The binder covers a largely nonpolar surface on a polyketide cyclase/dehydrase from Actinomycetes. Loops and short helical stretches present leucines, prolines, valines and a phenylalanine, and a helix bearing arginines and a glutamate forms a charged rim.

Target sequence: MSTPAHLARPRRGRVATSAGVLLATSGFSRPRRGKPPVVIEVKLHVPATPDEVFAVLADGWSYAGWVVGASHIRQVDTGWPRVGTRIHHSLGAWPVQVKDTSTARAGEPGRFLELDAGLWPLGQARIRLELTEVAGGTDVLMAEEITRGPLGLLPKPVQALFLAPRNRESLRRLAALAVRRESGADF

The binder is a three-helix miniprotein of 63 residues, starting from this sequence: MSDRERFLSYFREFRDMFMGAGSPDVEEARREAEEYADTDPKVMRASLPALRDAARLLREALQ

Modelled complex:
Amino acid sequence: MSTPAHLARPRRGRVATSAGVLLATSGFSRPRRGKPPVVIEVKLHVPATPDEVFAVLADGWSYAGWVVGASHIRQVDTGWPRVGTRIHHSLGAWPVQVKDTSTARAGEPGRFLELDAGLWPLGQARIRLELTEVAGGTDVLMAEEITRGPLGLLPKPVQALFLAPRNRESLRRLAALAVRRESGADF
Amino acid sequence: MSDRERFLSYFREFRDMFMGAGSPDVEEARREAEEYADTDPKVMRASLPALRDAARLLREALQ
Repeated sequence: MSTPAHLARPRRGRVATSAGVLLATSGFSRPRRGKPPVVIEVKLHVPATPDEVFAVLADGWSYAGWVVGASHIRQVDTGWPRVGTRIHHSLGAWPVQVKDTSTARAGEPGRFLELDAGLWPLGQARIRLELTEVAGGTDVLMAEEITRGPLGLLPKPVQALFLAPRNRESLRRLAALAVRRESGADF
Repeated sequence: MSDRERFLSYFREFRDMFMGAGSPDVEEARREAEEYADTDPKVMRASLPALRDAARLLREALQ
């Protein structure tokens, strides 16, 4: 009998609250000579199945309901979240709104979605949501790396002070939508 | 005003523009920023010019 590969060993992310901002380094993103890319990771358990959680991700019109900072959805490309499709959304509040898009870059239904989010905050980020089936529901990992813009000039621990709380709140909203959808209240 | 106070002031300004006032995660963000400033004061001080500039750029982009 072998240890099943789908049993999670401790994730590279942080669950501790001891030293302020916590960072994780993905083993798959280590360059040979430069500093490894550092992504900011947050995790949340959602009491819904991976398919129910992914259904919220696959409903591009729900994006403003869970992504902190998105004010409304202007358009969802047909076929979202297939690679290359986009959500056209607005950020900010009257009288200043910024039009922006999020582009699907990779995904597997019930497993993960990776996207590029533009002009937030004044640049671009790569965001990945990974869904792991566990007892009682789904563990959702949200990883973000700022790829362009002024936030990327800050030390990574300072970036996480902004991104981790925002992304935790986004995950809480995602969980609420997924649970509502599970109960059949998602019409 | 101390460097710690400047850091937290710039951080709050950027956070409020970035996350919006009244977000449920605002207290969590405040607490983590205060702990960071106390734990890593040298790195906190080194980040002040960039944090000030990032907050200004975001403010200008929003209005």

All structures and binding effects described here are computed predictions, not laboratory observations.

In the starting model, the binder's first helix gathers around target Phe162. The second runs from target Pro157 past Pro165 to the rim at Arg168, Glu169 and Arg172, while the third meets target Leu122, Pro150 and Leu154. Each variant is made from, and compared with, the best design so far, called the incumbent. Mutations are always in the binder.

## Variant 1: position 14

The mutation puts isoleucine in place of Phe14, a first-helix residue resting against target Leu151 and Phe162. Predicted binding is greatly improved, and the variant becomes the incumbent. Ile14 keeps the Phe162 contact, while binder Met17, Ser47 and Ala50 now reach target Val96, Val158 and Leu154, respectively. A smaller hydrophobic side chain may let the surrounding helices settle more snugly.

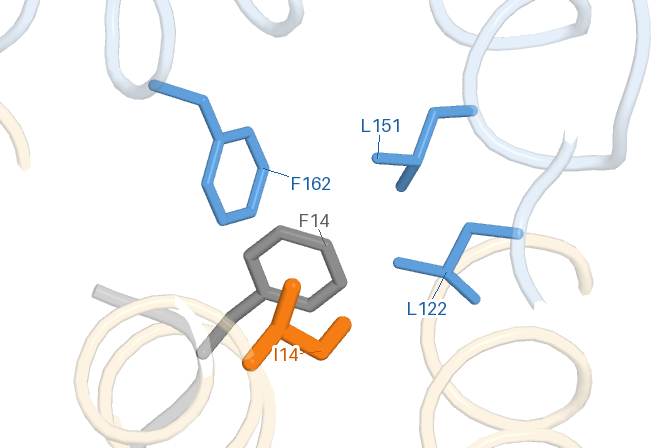
Isoleucine (orange) in place of Phe14 (gray), with target Leu122, Leu151 and Phe162 (blue). Dashes in these pictures mark polar contacts in a single prediction; only those that persist from model to model count as bonds in the text.

## Variant 2: positions 32 and 62

Arginine stands in place of Glu32, which forms a salt bridge from the second helix to target Arg168, and valine in place of Leu62, which meets target Val96 from the third. Predicted binding is essentially unchanged. Arg32 lies against target Leu161, and Val62 only grazes Val96. Binder Asp25 picks up salt bridges to target Arg168 and Arg172, perhaps offsetting the lost one. Neither mutation is kept.

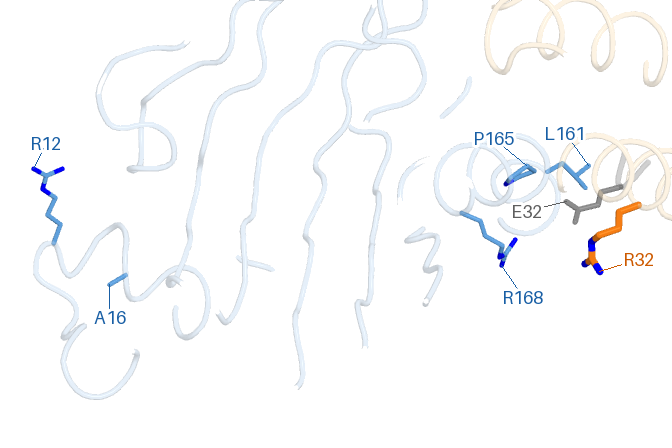
Arginine in place of Glu32, with target Leu161, Pro165 and Arg168.

## Variant 3: position 7

This variant has methionine in place of Phe7, whose ring touches target Val158 from the first helix. Predicted binding is reduced, so Phe7 stays. Met7 finds no lasting partner on the target, and binder Glu32 loses its salt bridge. The rigid ring may support local packing better than a flexible chain does.

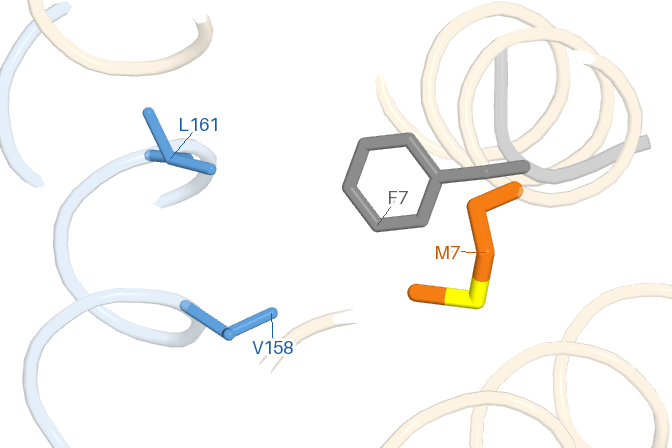
Methionine in place of Phe7, with target Val158 and Leu161.

## Variant 4: position 19

Serine goes in place of Met19, which lies in the loop after the first helix and leans on target Arg166. The result is greatly reduced predicted binding, and the incumbent stands. Ser19 makes no persistent contact, and the binder adopts a different pose. Methionine's long nonpolar chain plausibly anchors the loop across a distance that serine cannot span.

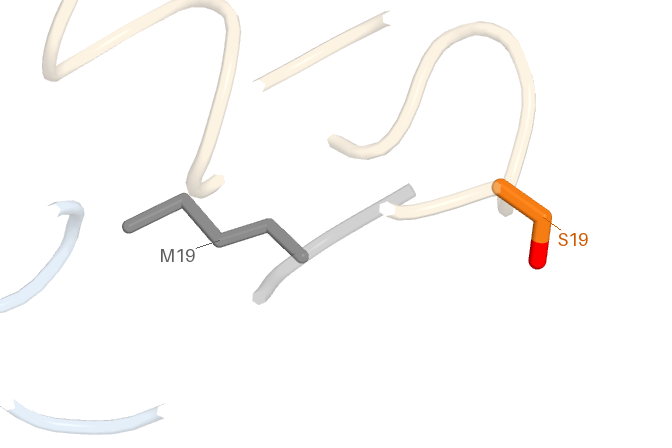
Serine in place of Met19, with the old binder superimposed on the new pose.

## Variant 5: position 18

Tyrosine in place of Phe18 adds a hydroxyl to a first-helix ring that touches target Leu122. This leaves predicted binding about the same, and Phe18 is retained. Tyr18 preserves the contact and forms a hydrogen bond to the backbone of target Leu119. The bond may only repay the cost of taking both polar groups out of water.

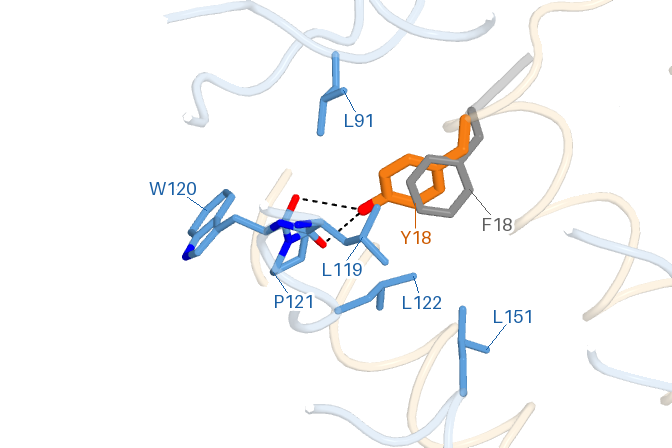
Tyrosine in place of Phe18, with target Leu119, Trp120, Pro121 and Leu122.

## Variant 6: positions 18 and 28

Tyrosine again stands in place of Phe18, beside target Leu122, now with aspartate in place of Glu28. That second-helix glutamate rests on target Pro165 and pairs with Arg168 and Arg172. There is no appreciable change in predicted binding, and neither mutation is adopted. Tyr18 hydrogen-bonds to the backbone of target Leu119 and Trp120, while the shorter Asp28 loses hold of the target. Since tyrosine alone is neutral, the salt bridges of Glu28 appear to contribute little.

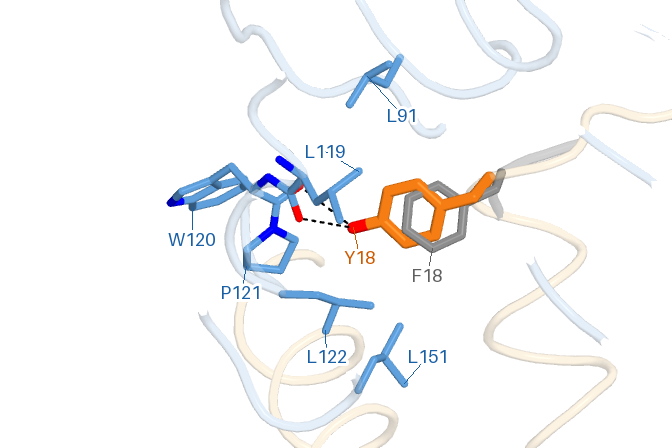
Tyrosine in place of Phe18 in the double variant, with target Leu119, Trp120 and Leu122.

## Variant 7: position 51

On the third helix, tyrosine takes the place of Leu51, which nestles against target Leu154 and Phe162. Predicted binding is sharply reduced, so leucine remains. The binder sits differently, with Tyr51 touching target Leu122 and Phe162. A larger, polar-tipped ring probably cannot fit the nonpolar space that leucine occupies.

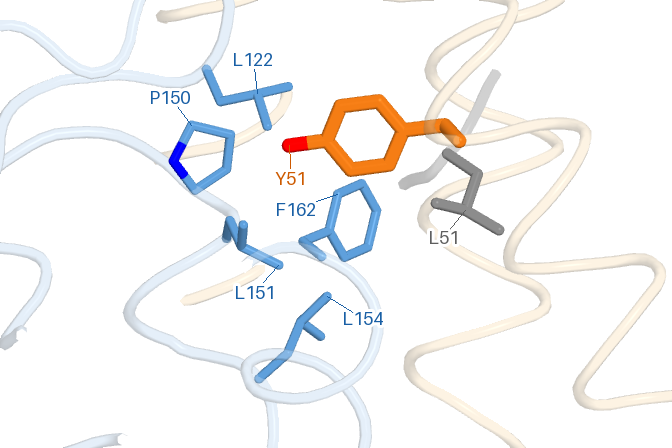
Tyrosine in place of Leu51, with target Leu122, Leu154 and Phe162.

## Variant 8: positions 35 and 61

The mutations are arginine in place of Glu35, a second-helix residue without a regular target partner, and serine in place of Ala61, which meets target Pro121 from the third helix. Predicted binding holds level, and the incumbent is kept. Arg35 also stays free of the target, while Ser61 touches target Trp120 and Pro121. Serine is presumably small enough to sit much as alanine does.

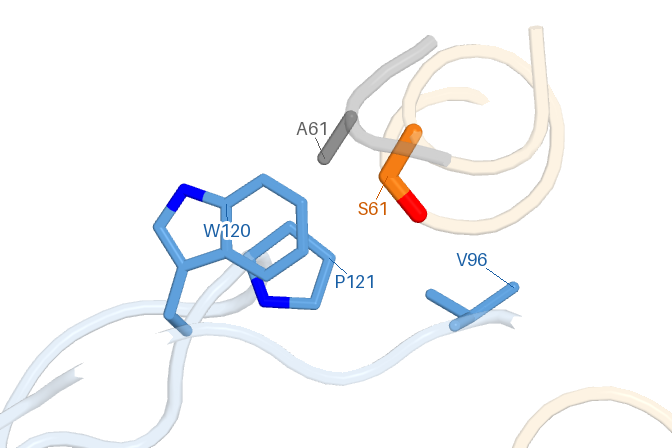
Serine in place of Ala61, with target Val96, Trp120 and Pro121.

## Variant 9: positions 19 and 32

Leucine in place of Met19, the loop's contact with target Arg166, accompanies tryptophan in place of Glu32, a salt-bridge partner of target Arg168. Predicted binding is greatly reduced, and both are discarded. The binder cannot be placed reliably, so no contacts explain the result. Position 32 has tolerated arginine, which casts some suspicion on the loss of methionine, but the bulky tryptophan could also be responsible.

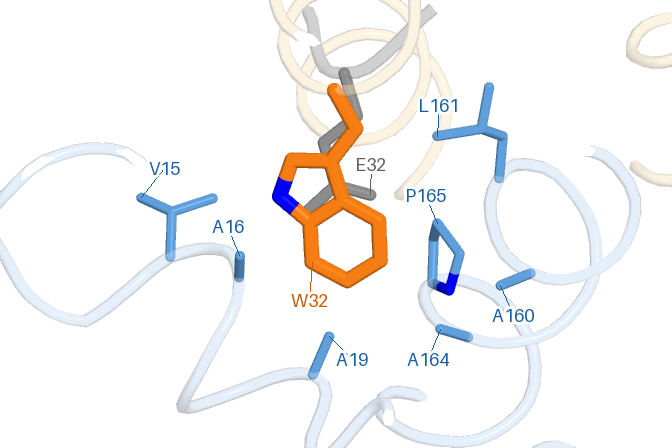
Tryptophan in place of Glu32, with target Leu161, Ala164 and Pro165.

## Variant 10: positions 19 and 58

Here glutamine is in place of Met19, next to target Arg166, and tyrosine in place of Leu58, which covers target Pro121 and Leu122 from the third helix. The pair greatly reduces predicted binding and is not kept. In an altered pose, Gln19 has no stable contact, and Tyr58 meets target Pro121, Leu151 and Phe162. The resemblance to the serine variant suggests a lost loop anchor, although the two mutations cannot be separated.

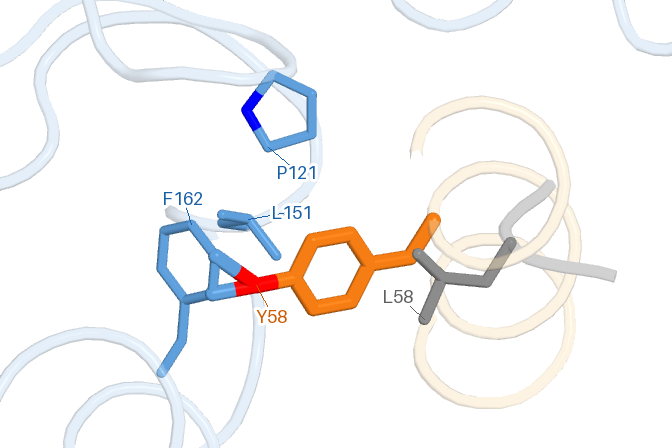
Tyrosine in place of Leu58, with target Pro121, Leu151 and Phe162 and the old binder superimposed on the new pose.

## Variant 11: position 28

Threonine is put in place of Glu28, which contacts target Pro165 and bridges to Arg168 and Arg172. Predicted binding is effectively unchanged, and glutamate stays. Thr28 merely brushes Arg168. As with aspartate, losing these ion pairs seems to cost little, possibly because water competes well for charges at the rim.

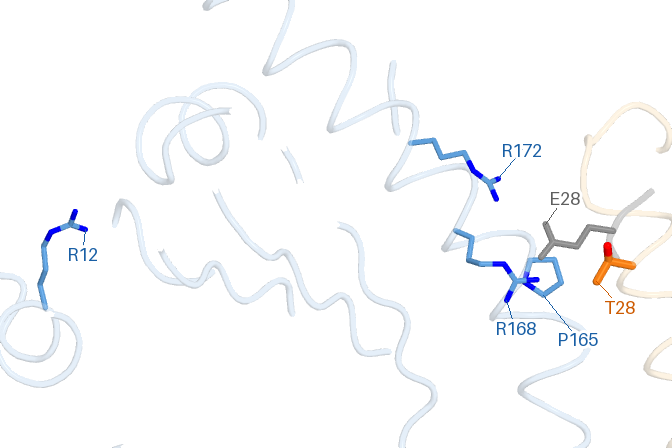
Threonine in place of Glu28, with target Pro165, Arg168 and Arg172.

## Variant 12: position 35

Aspartate in place of Glu35 shortens a side chain that has no sustained contact with the target. Predicted binding stays much the same, as expected of a peripheral position, and the mutation is left behind. Asp35 keeps the negative charge and likewise finds no partner.

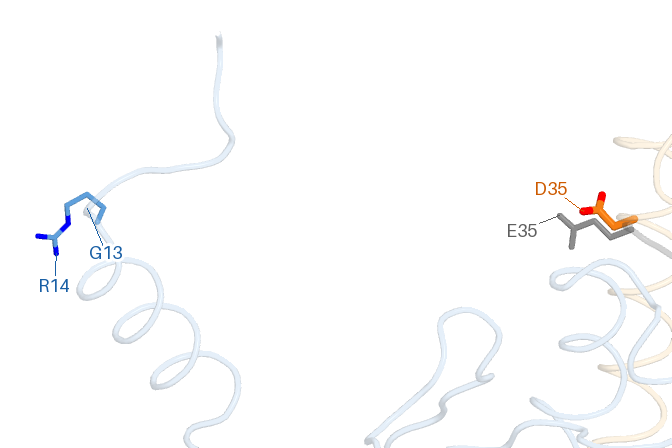
Aspartate in place of Glu35, with target Gly13 and Arg14.

## Variant 13: position 50

The third helix receives isoleucine in place of Ala50, whose methyl group touches target Leu154. Predicted binding is improved, giving a new incumbent with Ile14 and Ile50. The larger side chain spans target Pro150, Leu153 and Leu154, and probably buries nonpolar surface that alanine leaves uncovered.

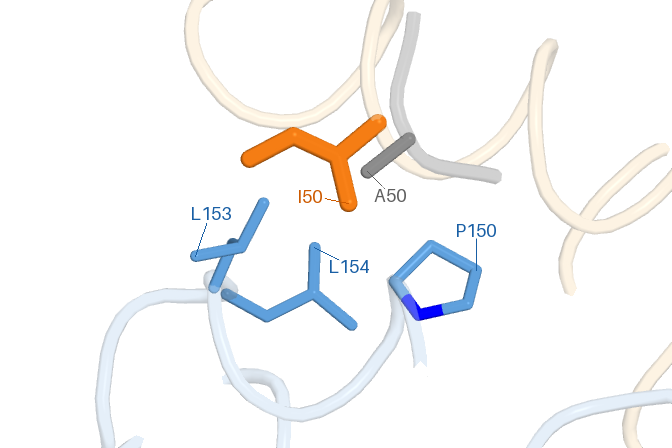
Isoleucine in place of Ala50, with target Pro150, Leu153 and Leu154.

## Variant 14: position 36

Leucine stands in place of Tyr36, a second-helix residue lying across target Pro157, Val158 and Leu161. No clear change in predicted binding follows, and the incumbent keeps tyrosine. Leu36 touches the same residues, suggesting that this patch needs neither an aromatic ring nor a hydroxyl.

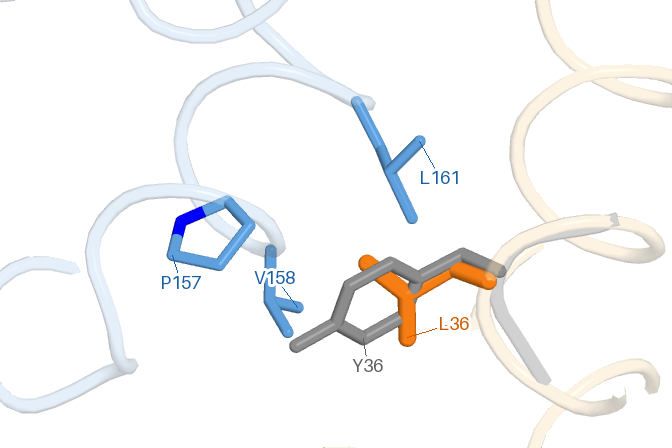
Leucine in place of Tyr36, with target Pro157, Val158 and Leu161 and the old binder superimposed on the new pose.

## Variant 15: position 17

This variant carries valine in place of Met17, a first-helix residue with no consistent target contact in the incumbent. Predicted binding is about unchanged, and methionine is retained. Val17 just skims target Gly92, so neither side chain seems to bear much of the interface.

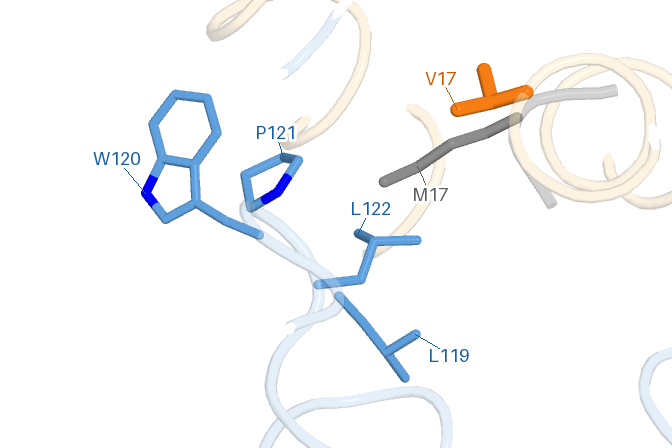
Valine in place of Met17, with target Leu119, Trp120, Pro121 and Leu122.

## Variant 16: positions 28 and 54

Phenylalanine goes in place of Glu28, the partner of target Pro165, Arg168 and Arg172, and isoleucine in place of Ala54, which faces target Pro150 and Leu151 from the third helix. Predicted binding is greatly reduced, and neither is carried forward. Phe28 does not engage the target, whereas Ile54 adds contacts with target Leu122 and Leu154. Given the earlier tolerance at position 28, crowding by Ile54 is a plausible cause, but an unpartnered aromatic ring may also do harm.

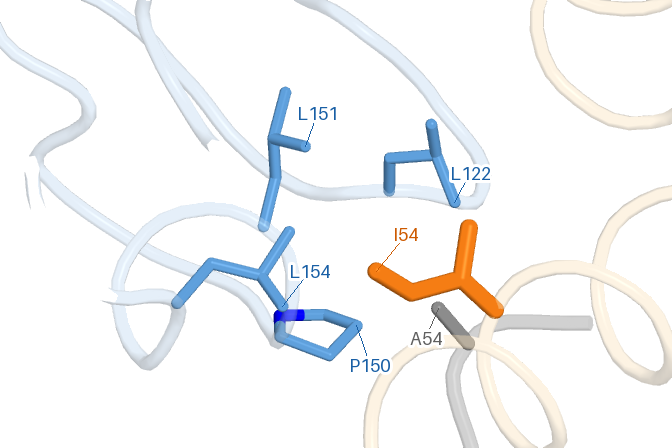
Isoleucine in place of Ala54, with target Leu122, Pro150, Leu151 and Leu154.

## Variant 17: position 18

Methionine takes the place of Phe18, which in the incumbent rests on target Leu119 and Leu122. The mutation reduces predicted binding and is dropped. Met18 leaves those leucines for target Phe162. Together with the neutral tyrosine, this suggests that an aromatic ring is better shaped to hold the target loop.

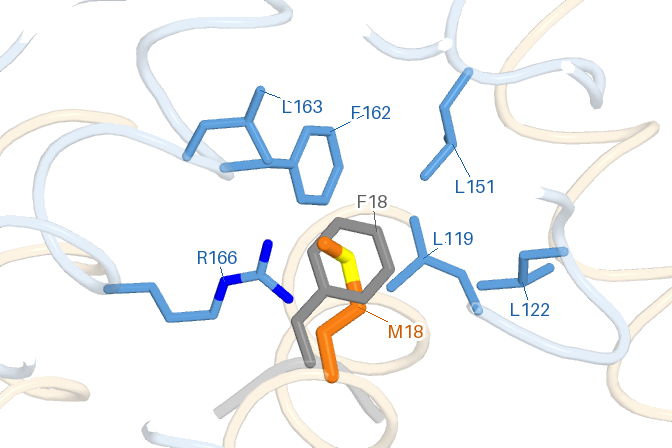
Methionine in place of Phe18, with target Leu119, Leu122, Leu151 and Phe162.

## Variant 18: positions 25 and 36

Alanine is in place of Asp25, which touches target Pro165 and Glu169 from the second helix, and leucine in place of Tyr36, over target Pro157, Val158 and Leu161. Predicted binding is improved, and both mutations enter the incumbent. Ala25 keeps the Pro165 contact, Leu36 covers the same patch as tyrosine, and binder Met19 and Pro24 gain contacts with target Phe162 and Glu169, respectively. Because Leu36 alone is neutral, the gain probably comes from Ala25, which removes a negative charge beside the negative Glu169.

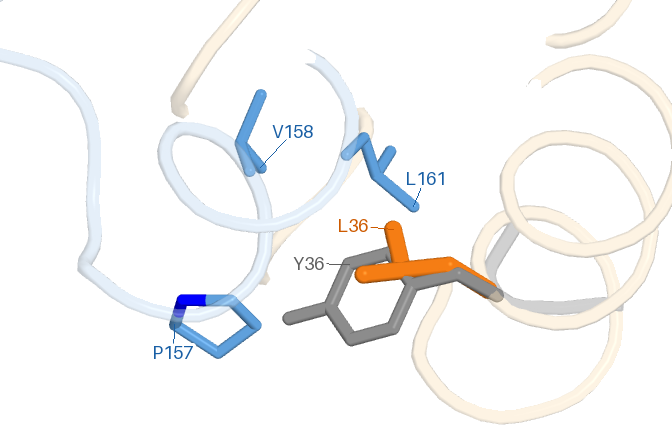
Leucine in place of Tyr36 in the double variant, with target Pro157, Val158 and Leu161.

## What the target asks of a binder

The best design overall is variant 18, which carries Ile14, Ala25, Leu36 and Ile50. Its predicted binding is greatly improved over the start, and its interface is modelled with confidence.

Final sequence: MSDRERFLSYFREIRDMFMGAGSPAVEEARREAEELADTDPKVMRASLPILRDAARLLREALQ

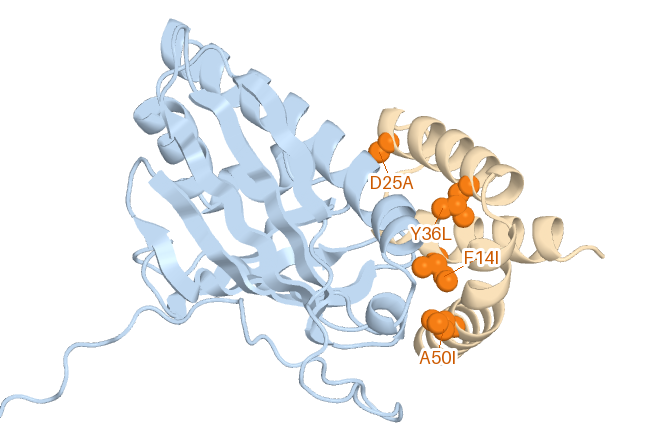
The final complex, with the target in pale blue, the binder in pale orange and the side chains that differ from the start as orange spheres.

The predictions favor a hydrophobic face with carefully sized side chains. Binder Phe11, Ile14, Phe18, Met19 and Leu51 surround target Phe162. Position 14 does better with isoleucine than phenylalanine, and position 51 with leucine than tyrosine, whereas position 50 benefits from growing to isoleucine beside target Leu153 and Leu154. Aromatic rings are preferred to methionine at positions 7 and 18, although Phe7 no longer touches target Val158 in the final model. Met19 is best kept against target Arg166, since every variant lacking it has far weaker predicted binding.

At the charged rim, the predictions favor a small neutral residue at binder position 25, avoiding an acid next to target Glu169. Individual salt bridges from positions 28 and 32 appear dispensable, and extra hydrogen bonds from position 18 bring no evident gain. Position 36 accepts leucine or tyrosine, and positions 17, 35, 61 and 62 tolerate the substitutions tried. Added bulk at positions 54 and 58 calls for caution, though each was tested only alongside another mutation.